Fitting a minibinder to a lactoylglutathione lyase family enzyme

The surface this binder covers is a stretch of beta strands bearing aromatic and methionine side chains, bordered by loops rich in proline and acidic residues. It belongs to a catechol 2,3-dioxygenase-like lactoylglutathione lyase family enzyme from Actinomycetes.

Target sequence: MKLMFLYQPVTDLEATVAFYRDELGLDESWREGKTTAAFRLPGTEIELMLDTPPDDGPEWRAGGFFAVDSVEAFVAEHPNITWVGEIIDVPGGKSATFQDPAGNTVHLMDQSAPEPTD

Starting 94-residue minibinder: DNARIFFYPIQERPLPGGIEEYRYLYRVKRPDKPRLSPARFAIIRVSPSGRVDVVVSYVDDDELDDAEAVARYLRRWLAQKYPDARISVRLAKQ

Predicted starting complex, target first:
Amino acid sequence: MKLMFLYQPVTDLEATVAFYRDELGLDESWREGKTTAAFRLPGTEIELMLDTPPDDGPEWRAGGFFAVDSVEAFVAEHPNITWVGEIIDVPGGKSATFQDPAGNTVHLMDQSAPEPTD
Amino acid sequence: DNARIFFYPIQERPLPGGIEEYRYLYRVKRPDKPRLSPARFAIIRVSPSGRVDVVVSYVDDDELDDAEAVARYLRRWLAQKYPDARISVRLAKQ
Repeated sequence: MKLMFLYQPVTDLEATVAFYRDELGLDESWREGKTTAAFRLPGTEIELMLDTPPDDGPEWRAGGFFAVDSVEAFVAEHPNITWVGEIIDVPGGKSATFQDPAGNTVHLMDQSAPEPTD
Repeated sequence: DNARIFFYPIQERPLPGGIEEYRYLYRVKRPDKPRLSPARFAIIRVSPSGRVDVVVSYVDDDELDDAEAVARYLRRWLAQKYPDARISVRLAKQ
């Protein structure tokens, strides 16, 4: 498993951005609309992503997004852990989510899909 | 084009009118560059009418080739996933 980014849901994006920028002195990397901001983390290429979840949609918990060689193989090798939902198709590959014994969410992704033709 | 494109699913959002929004980060790796590109957004909106709208965001003009590669990839991927959809893809400079 290779960490790709950290996800952190927020309720007040601008207040949280001000905290990381002004109090902690971190560099803001990018934004998307009014809902998402990312900060560079010193000493790594990993970014912290702050995101405002939808009011009436599924809520993703704070946690890491990890790359694996194959999501399907990883799921097959770990039948006894708590999988959240099914493996889903995403651009470039597959994604799956599990919970550790403490209930923390872990997100997996891979690049197993072949390039689309035509 | 020797670009490899990595997609990172972030969140699904329901929108008014039964539209579903899928938010992805993308990074591009080119053989002539030592690092993956910075993460950027690709946003896909699927309407119940069978329309699919895609926005591929980029920041600097030197990212345009990457964003175009992502746009071509997403158009093809979505055409396979939604074979009857009307697909519209645009690039947006942030």

All structures and outcomes here are computed, and none has been confirmed by experiment. Each variant mutates the best design so far, and its mutations are carried forward only if the prediction improves.

What happens with isoleucine in place of Pro14 and histidine in place of Gln80? Predicted affinity holds steady. Pro14 lies against target Asp56 and Gly57, whereas isoleucine only grazes Asp56, and histidine gives up glutamine's contact with target Pro116. Neither original contact looks essential.

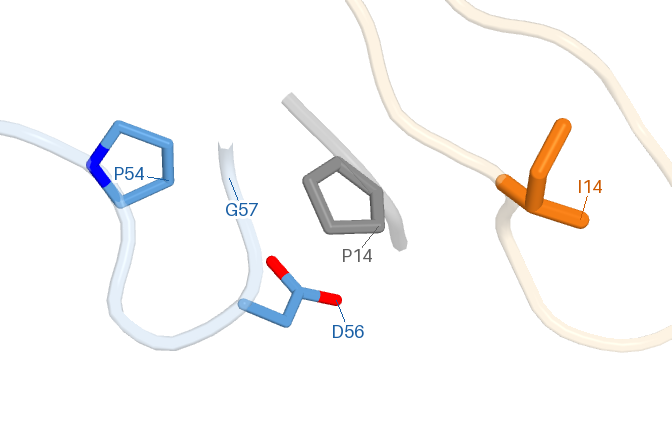
Isoleucine (orange) in place of Pro14 (gray), with target Pro54, Asp56 and Gly57 in blue. Each close-up shows one of several predicted models, with close polar atoms joined by dashes; some don't hold up in repeat predictions, and the text doesn't count them.

What about leucine in place of Phe7? Predicted affinity falls. The ring, on the binder's first strand, rests on target Pro91, and with leucine the binder cannot be placed reliably. Aromatic faces stack well on proline, which may be what leucine lacks.

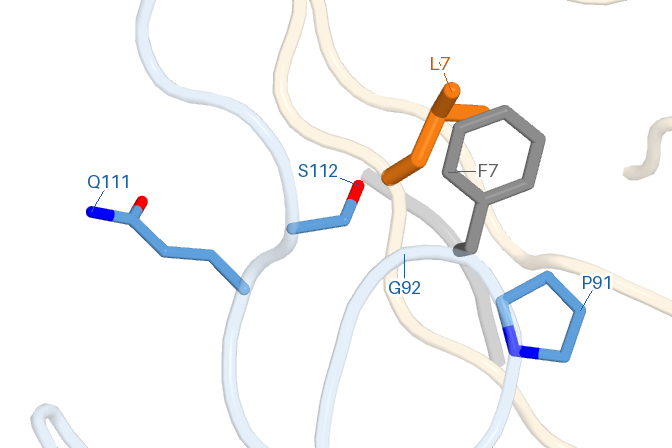
Leucine in place of Phe7, with target Pro91, Gly92 and Gln111.

How does the binder take proline in place of Tyr8, histidine in place of Tyr73 and tyrosine in place of Leu74? Predicted affinity barely moves. Position 8 trades target Met4 and Phe5 for Phe65 and Ser95, keeping Met109. Both new helix residues still touch target Pro91, and binder Arg4 gains a salt bridge to target Glu115, so gains may offset losses.

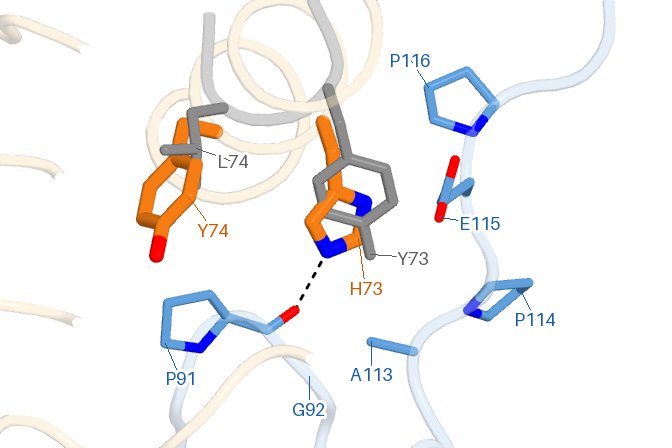
Histidine in place of Tyr73 and tyrosine in place of Leu74, with target Pro91, Glu115 and Pro116.

Does asparagine in place of Leu25 matter? Predicted affinity stays about the same. This second-strand leucine touches target Phe5, Trp30 and Met49, while polar asparagine reaches only Trp30. The contacts do not explain why the loss is tolerated.

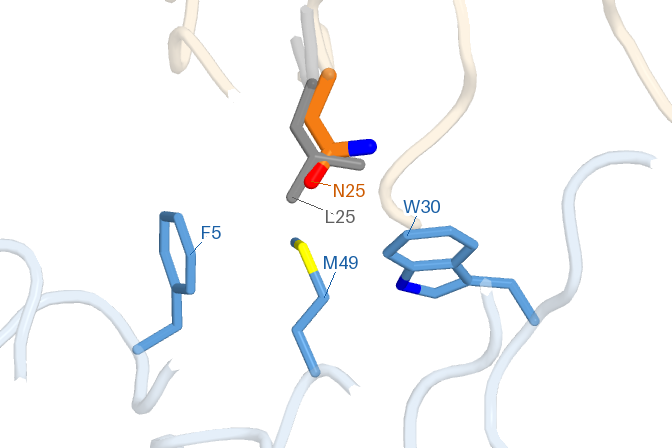
Asparagine in place of Leu25, with target Phe5, Trp30 and Met49.

And methionine in place of Trp77? There is little change in predicted affinity. This helix position keeps target Pro91 but loses Val90. New contacts elsewhere, including binder Ile10 against target Phe65, may compensate.

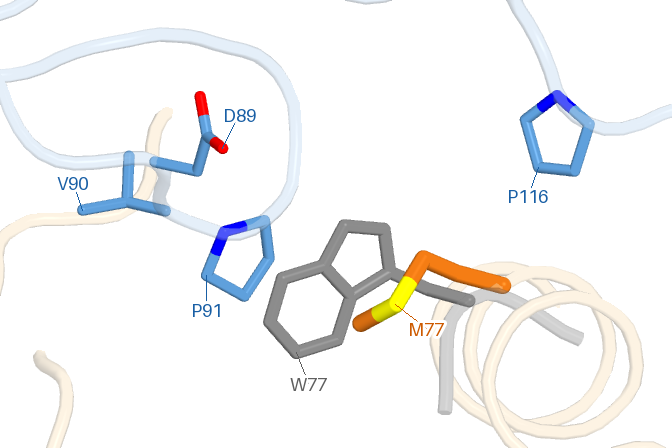
Methionine in place of Trp77, with target Val90 and Pro91.

What does lysine in place of Arg13 do? It leaves predicted affinity level. Arginine's salt bridge to target Asp51 and hydrogen bond to the Thr52 backbone disappear, leaving contact with Pro54. Perhaps a positive charge is enough beside this acidic stretch.

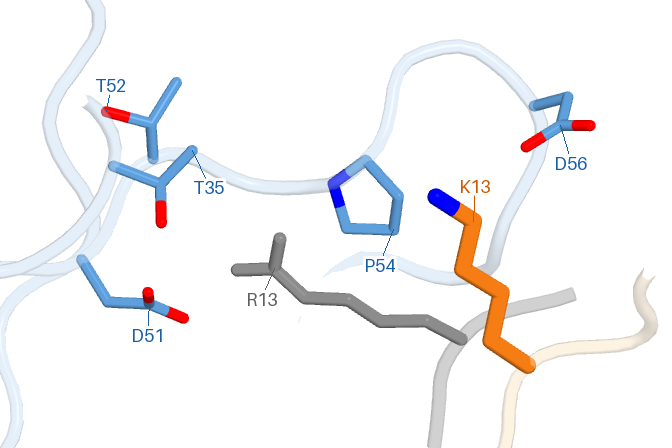
Lysine in place of Arg13, with target Asp51, Thr52 and Pro54.

How about lysine in place of Leu74? Predicted affinity falls. Leucine sits against target Pro91, and the lysine variant has no dependable modelled placement. Since tyrosine was tolerated here alongside other mutations, the likely trouble is charge in a nonpolar spot.

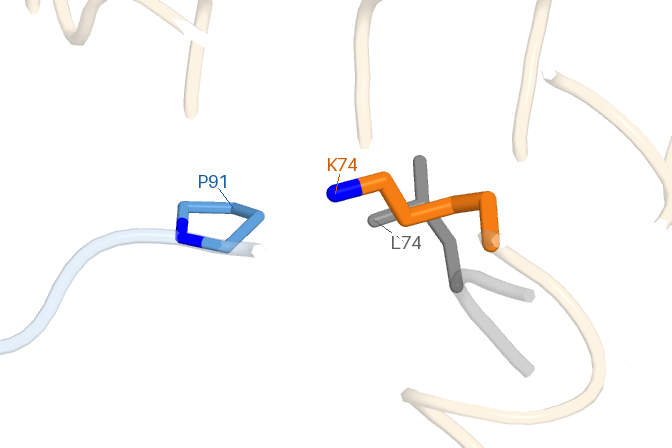
Lysine in place of Leu74, with target Pro91.

What comes of methionine in place of Phe41? Predicted affinity rises, making this the best design so far. Both side chains reach from the third strand to target Trp30, Glu32 and Thr36. The flexible methionine may let its neighbours settle, since binder Ala39 gains a backbone hydrogen bond to target Trp30 and binder Arg40 now leans on that residue too.

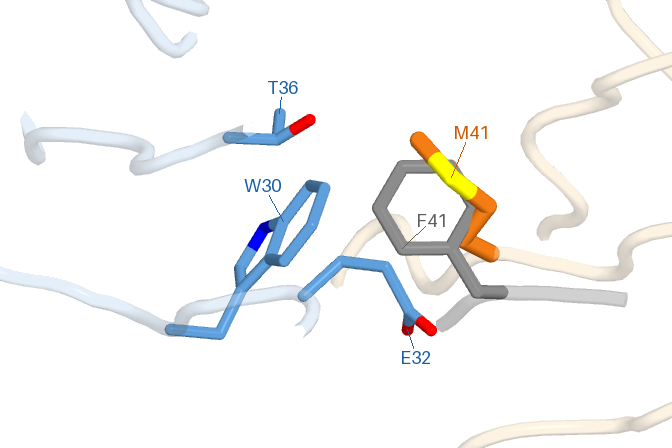
Methionine in place of Phe41, with target Trp30, Glu32 and Thr36.

What if the binder has glutamate in place of Arg13? Predicted affinity falls. Contact with target Pro54 survives, but the hydrogen bond to the Thr52 backbone goes. Lysine lost that bond without penalty, so repulsion from target Asp51 and nearby aspartates is the likelier cause.

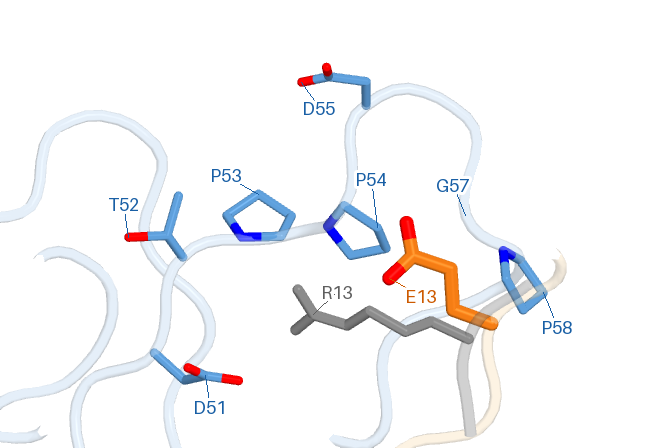
Glutamate in place of Arg13, with target Asp51, Thr52, Pro54 and Asp55.

How do phenylalanine in place of Tyr8 and leucine in place of Pro9 fare? Predicted affinity rises, and both are kept. Without its hydroxyl, the ring at position 8 holds target Met4, Phe5 and Met109 and adds Phe65, a plausible fit for so oily a patch. Position 9 swaps target Val90 and Ser95 contacts for light touches on Trp60, Phe65, Ile88 and Val90. Either mutation could be responsible.

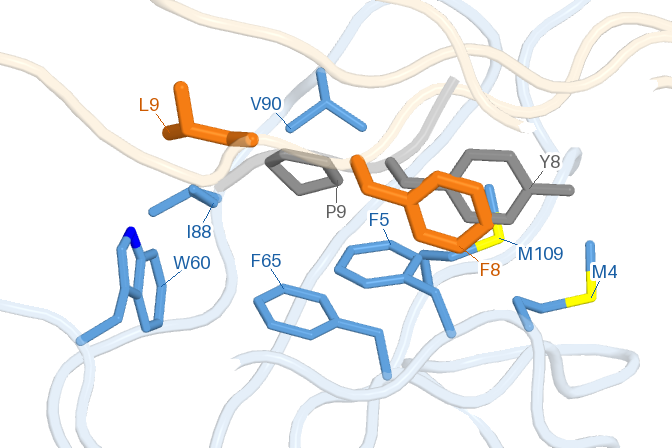
Phenylalanine in place of Tyr8 and leucine in place of Pro9, with target Met4, Phe5, Phe65, Ile88 and Met109.

What about phenylalanine in place of the new Leu9? Predicted affinity rises again, and the mutation stays. Where leucine only brushed the surface, the larger ring settles on target Ile88, probably filling the space better. Binder Arg40 also gains a salt bridge to target Glu47, though it nears the target's own Arg40.

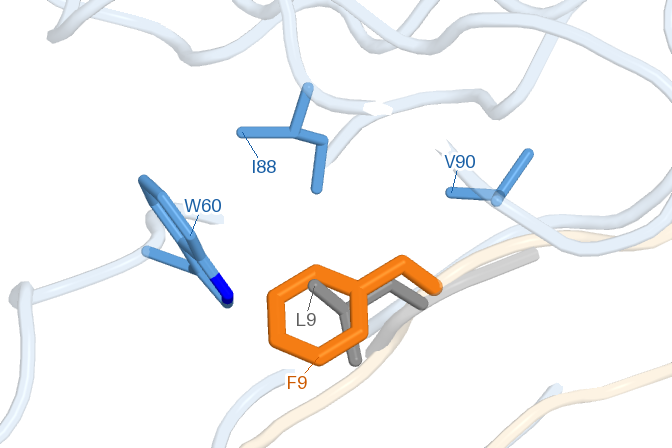
Phenylalanine in place of Leu9, with target Trp60, Ile88 and Val90.

What follows from glycine in place of Ala39, phenylalanine in place of Met41 and arginine in place of Gln80? Predicted affinity rises, and all three carry forward. The loop glycine loses the backbone hydrogen bond to target Trp30, and the restored Phe41 leaves Trp30, keeps target Glu32 and adds Thr36 and Met49. Position 80 exchanges target Pro116 for a salt bridge to Glu115. The binder shifts, pairing its Arg13 and Arg23 with target Asp56 and Asp51. Better charge matching may help, but no single mutation can be credited.

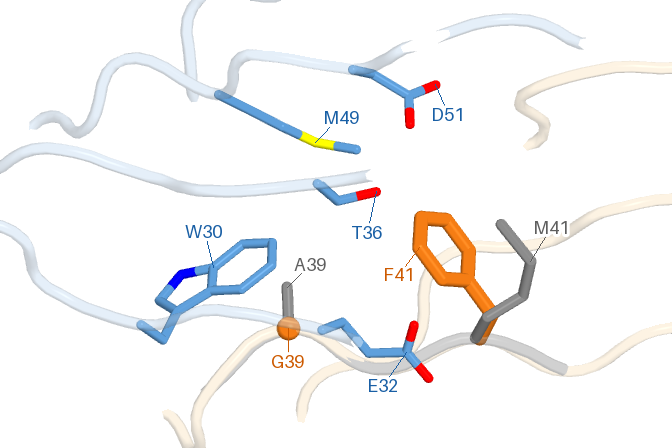
Phenylalanine in place of Met41 and glycine in place of Ala39, the old binder overlaid on the new pose, with target Trp30, Glu32, Thr36 and Met49.

What happens with phenylalanine in place of Ile10 and tyrosine in place of both Gly39 and Arg80? Predicted affinity falls sharply. Position 10 adds target Met49 to Tyr7 and Phe65, and position 39 moves from skimming target Trp30 and Glu32 to meeting Met4 and Glu47. However, Tyr80 loses the salt bridge to target Glu115, and the binder shifts, breaking hydrogen bonds from its Arg4 and Ile5 to target Gln111. Added bulk, lost charge or both may be to blame.

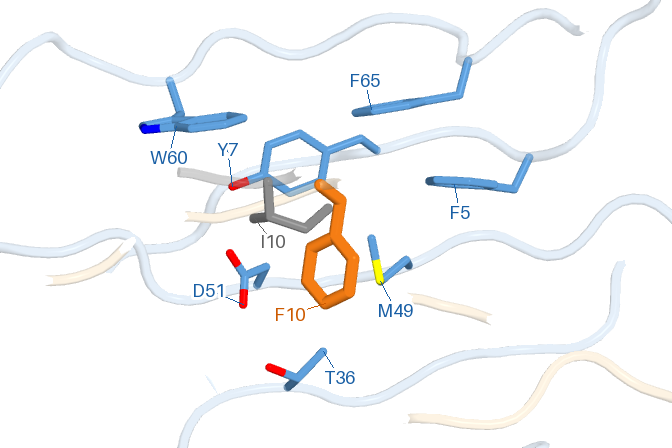
Phenylalanine in place of Ile10, with target Tyr7, Met49 and Phe65.

How about alanine in place of Ile5, glycine in place of Pro38 and isoleucine in place of Tyr73? The fall in predicted affinity is steep. Alanine preserves the backbone hydrogen bond to target Gln111, but glycine hardly reaches target Trp30, where proline rested. Isoleucine abandons tyrosine's contact with target Pro91 and Gly92 and its hydrogen bonds to the backbone, lying along Glu115, Pro116 and Thr117. Losing either ring could explain the result.

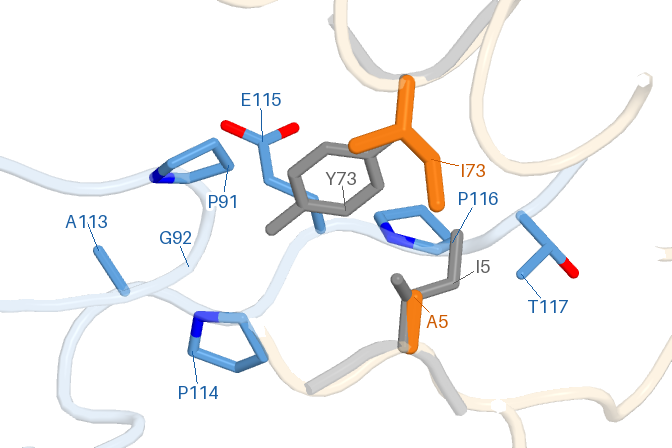
Isoleucine in place of Tyr73 and alanine in place of Ile5, with target Pro91, Gly92, Glu115 and Thr117.

Does arginine in place of Glu12 make a difference? Predicted affinity is essentially unchanged. Glutamate skims target Pro58, whereas arginine forms a salt bridge with target Glu86. That pairing may only repay the cost of shedding water.

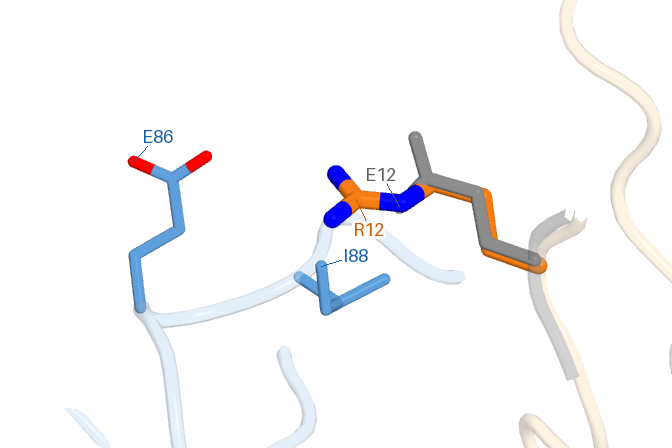
Arginine in place of Glu12, with target Glu86 and Ile88.

What does alanine in place of Phe6 do? Predicted affinity hardly shifts. The ring touches target Met4 and Gln111, while alanine just brushes Gln111, suggesting that this ring contributes little.

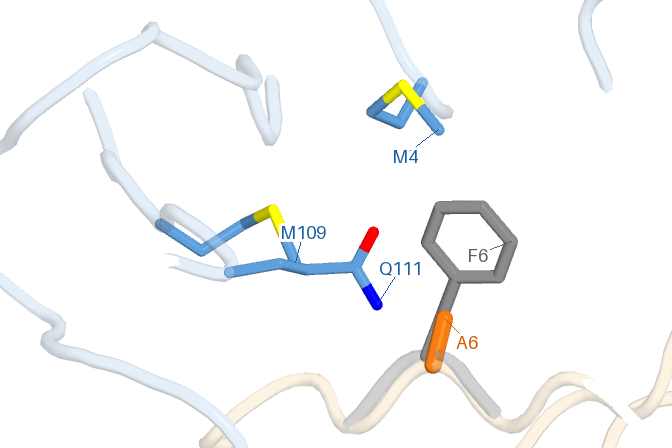
Alanine in place of Phe6, with target Met4, Met109 and Gln111.

The best design overall has phenylalanine in place of both Tyr8 and Pro9, glycine in place of Ala39 and arginine in place of Gln80, with position 41 back at phenylalanine. Its interface is confidently modelled, and its predicted affinity is far above that of the start.

Final sequence: DNARIFFFFIQERPLPGGIEEYRYLYRVKRPDKPRLSPGRFAIIRVSPSGRVDVVVSYVDDDELDDAEAVARYLRRWLARKYPDARISVRLAKQ

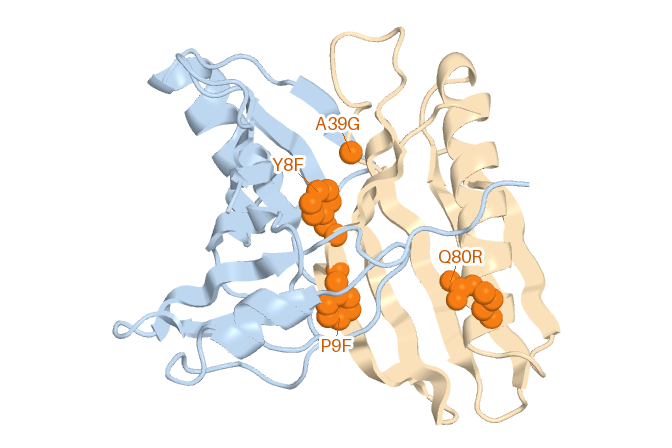
The final complex, with the target pale blue, the binder pale orange and side chains that differ from the start as orange spheres.

For this target, the predictions favor a nonpolar cradle around its Pro91, with an aromatic ring at binder position 7, an uncharged residue at 74 and probably tyrosine at 73. They also favor phenylalanine at 9 against target Ile88 and, less certainly, at 8 against target Met4, Phe5, Phe65 and Met109. Binder position 41 accepts methionine or phenylalanine, depending on context. Around this core, positive side chains at binder positions 13, 23 and 80 complement target Asp56, Asp51 and Glu115.

Binder positions 6, 12, 14, 25 and 77 tolerate the replacements tried. The predictions argue against leucine at 7, lysine at 74 and an acid at 13, as well as placing aromatic rings at 10, 39 and 80 together or trimming 5, 38 and 73 at once.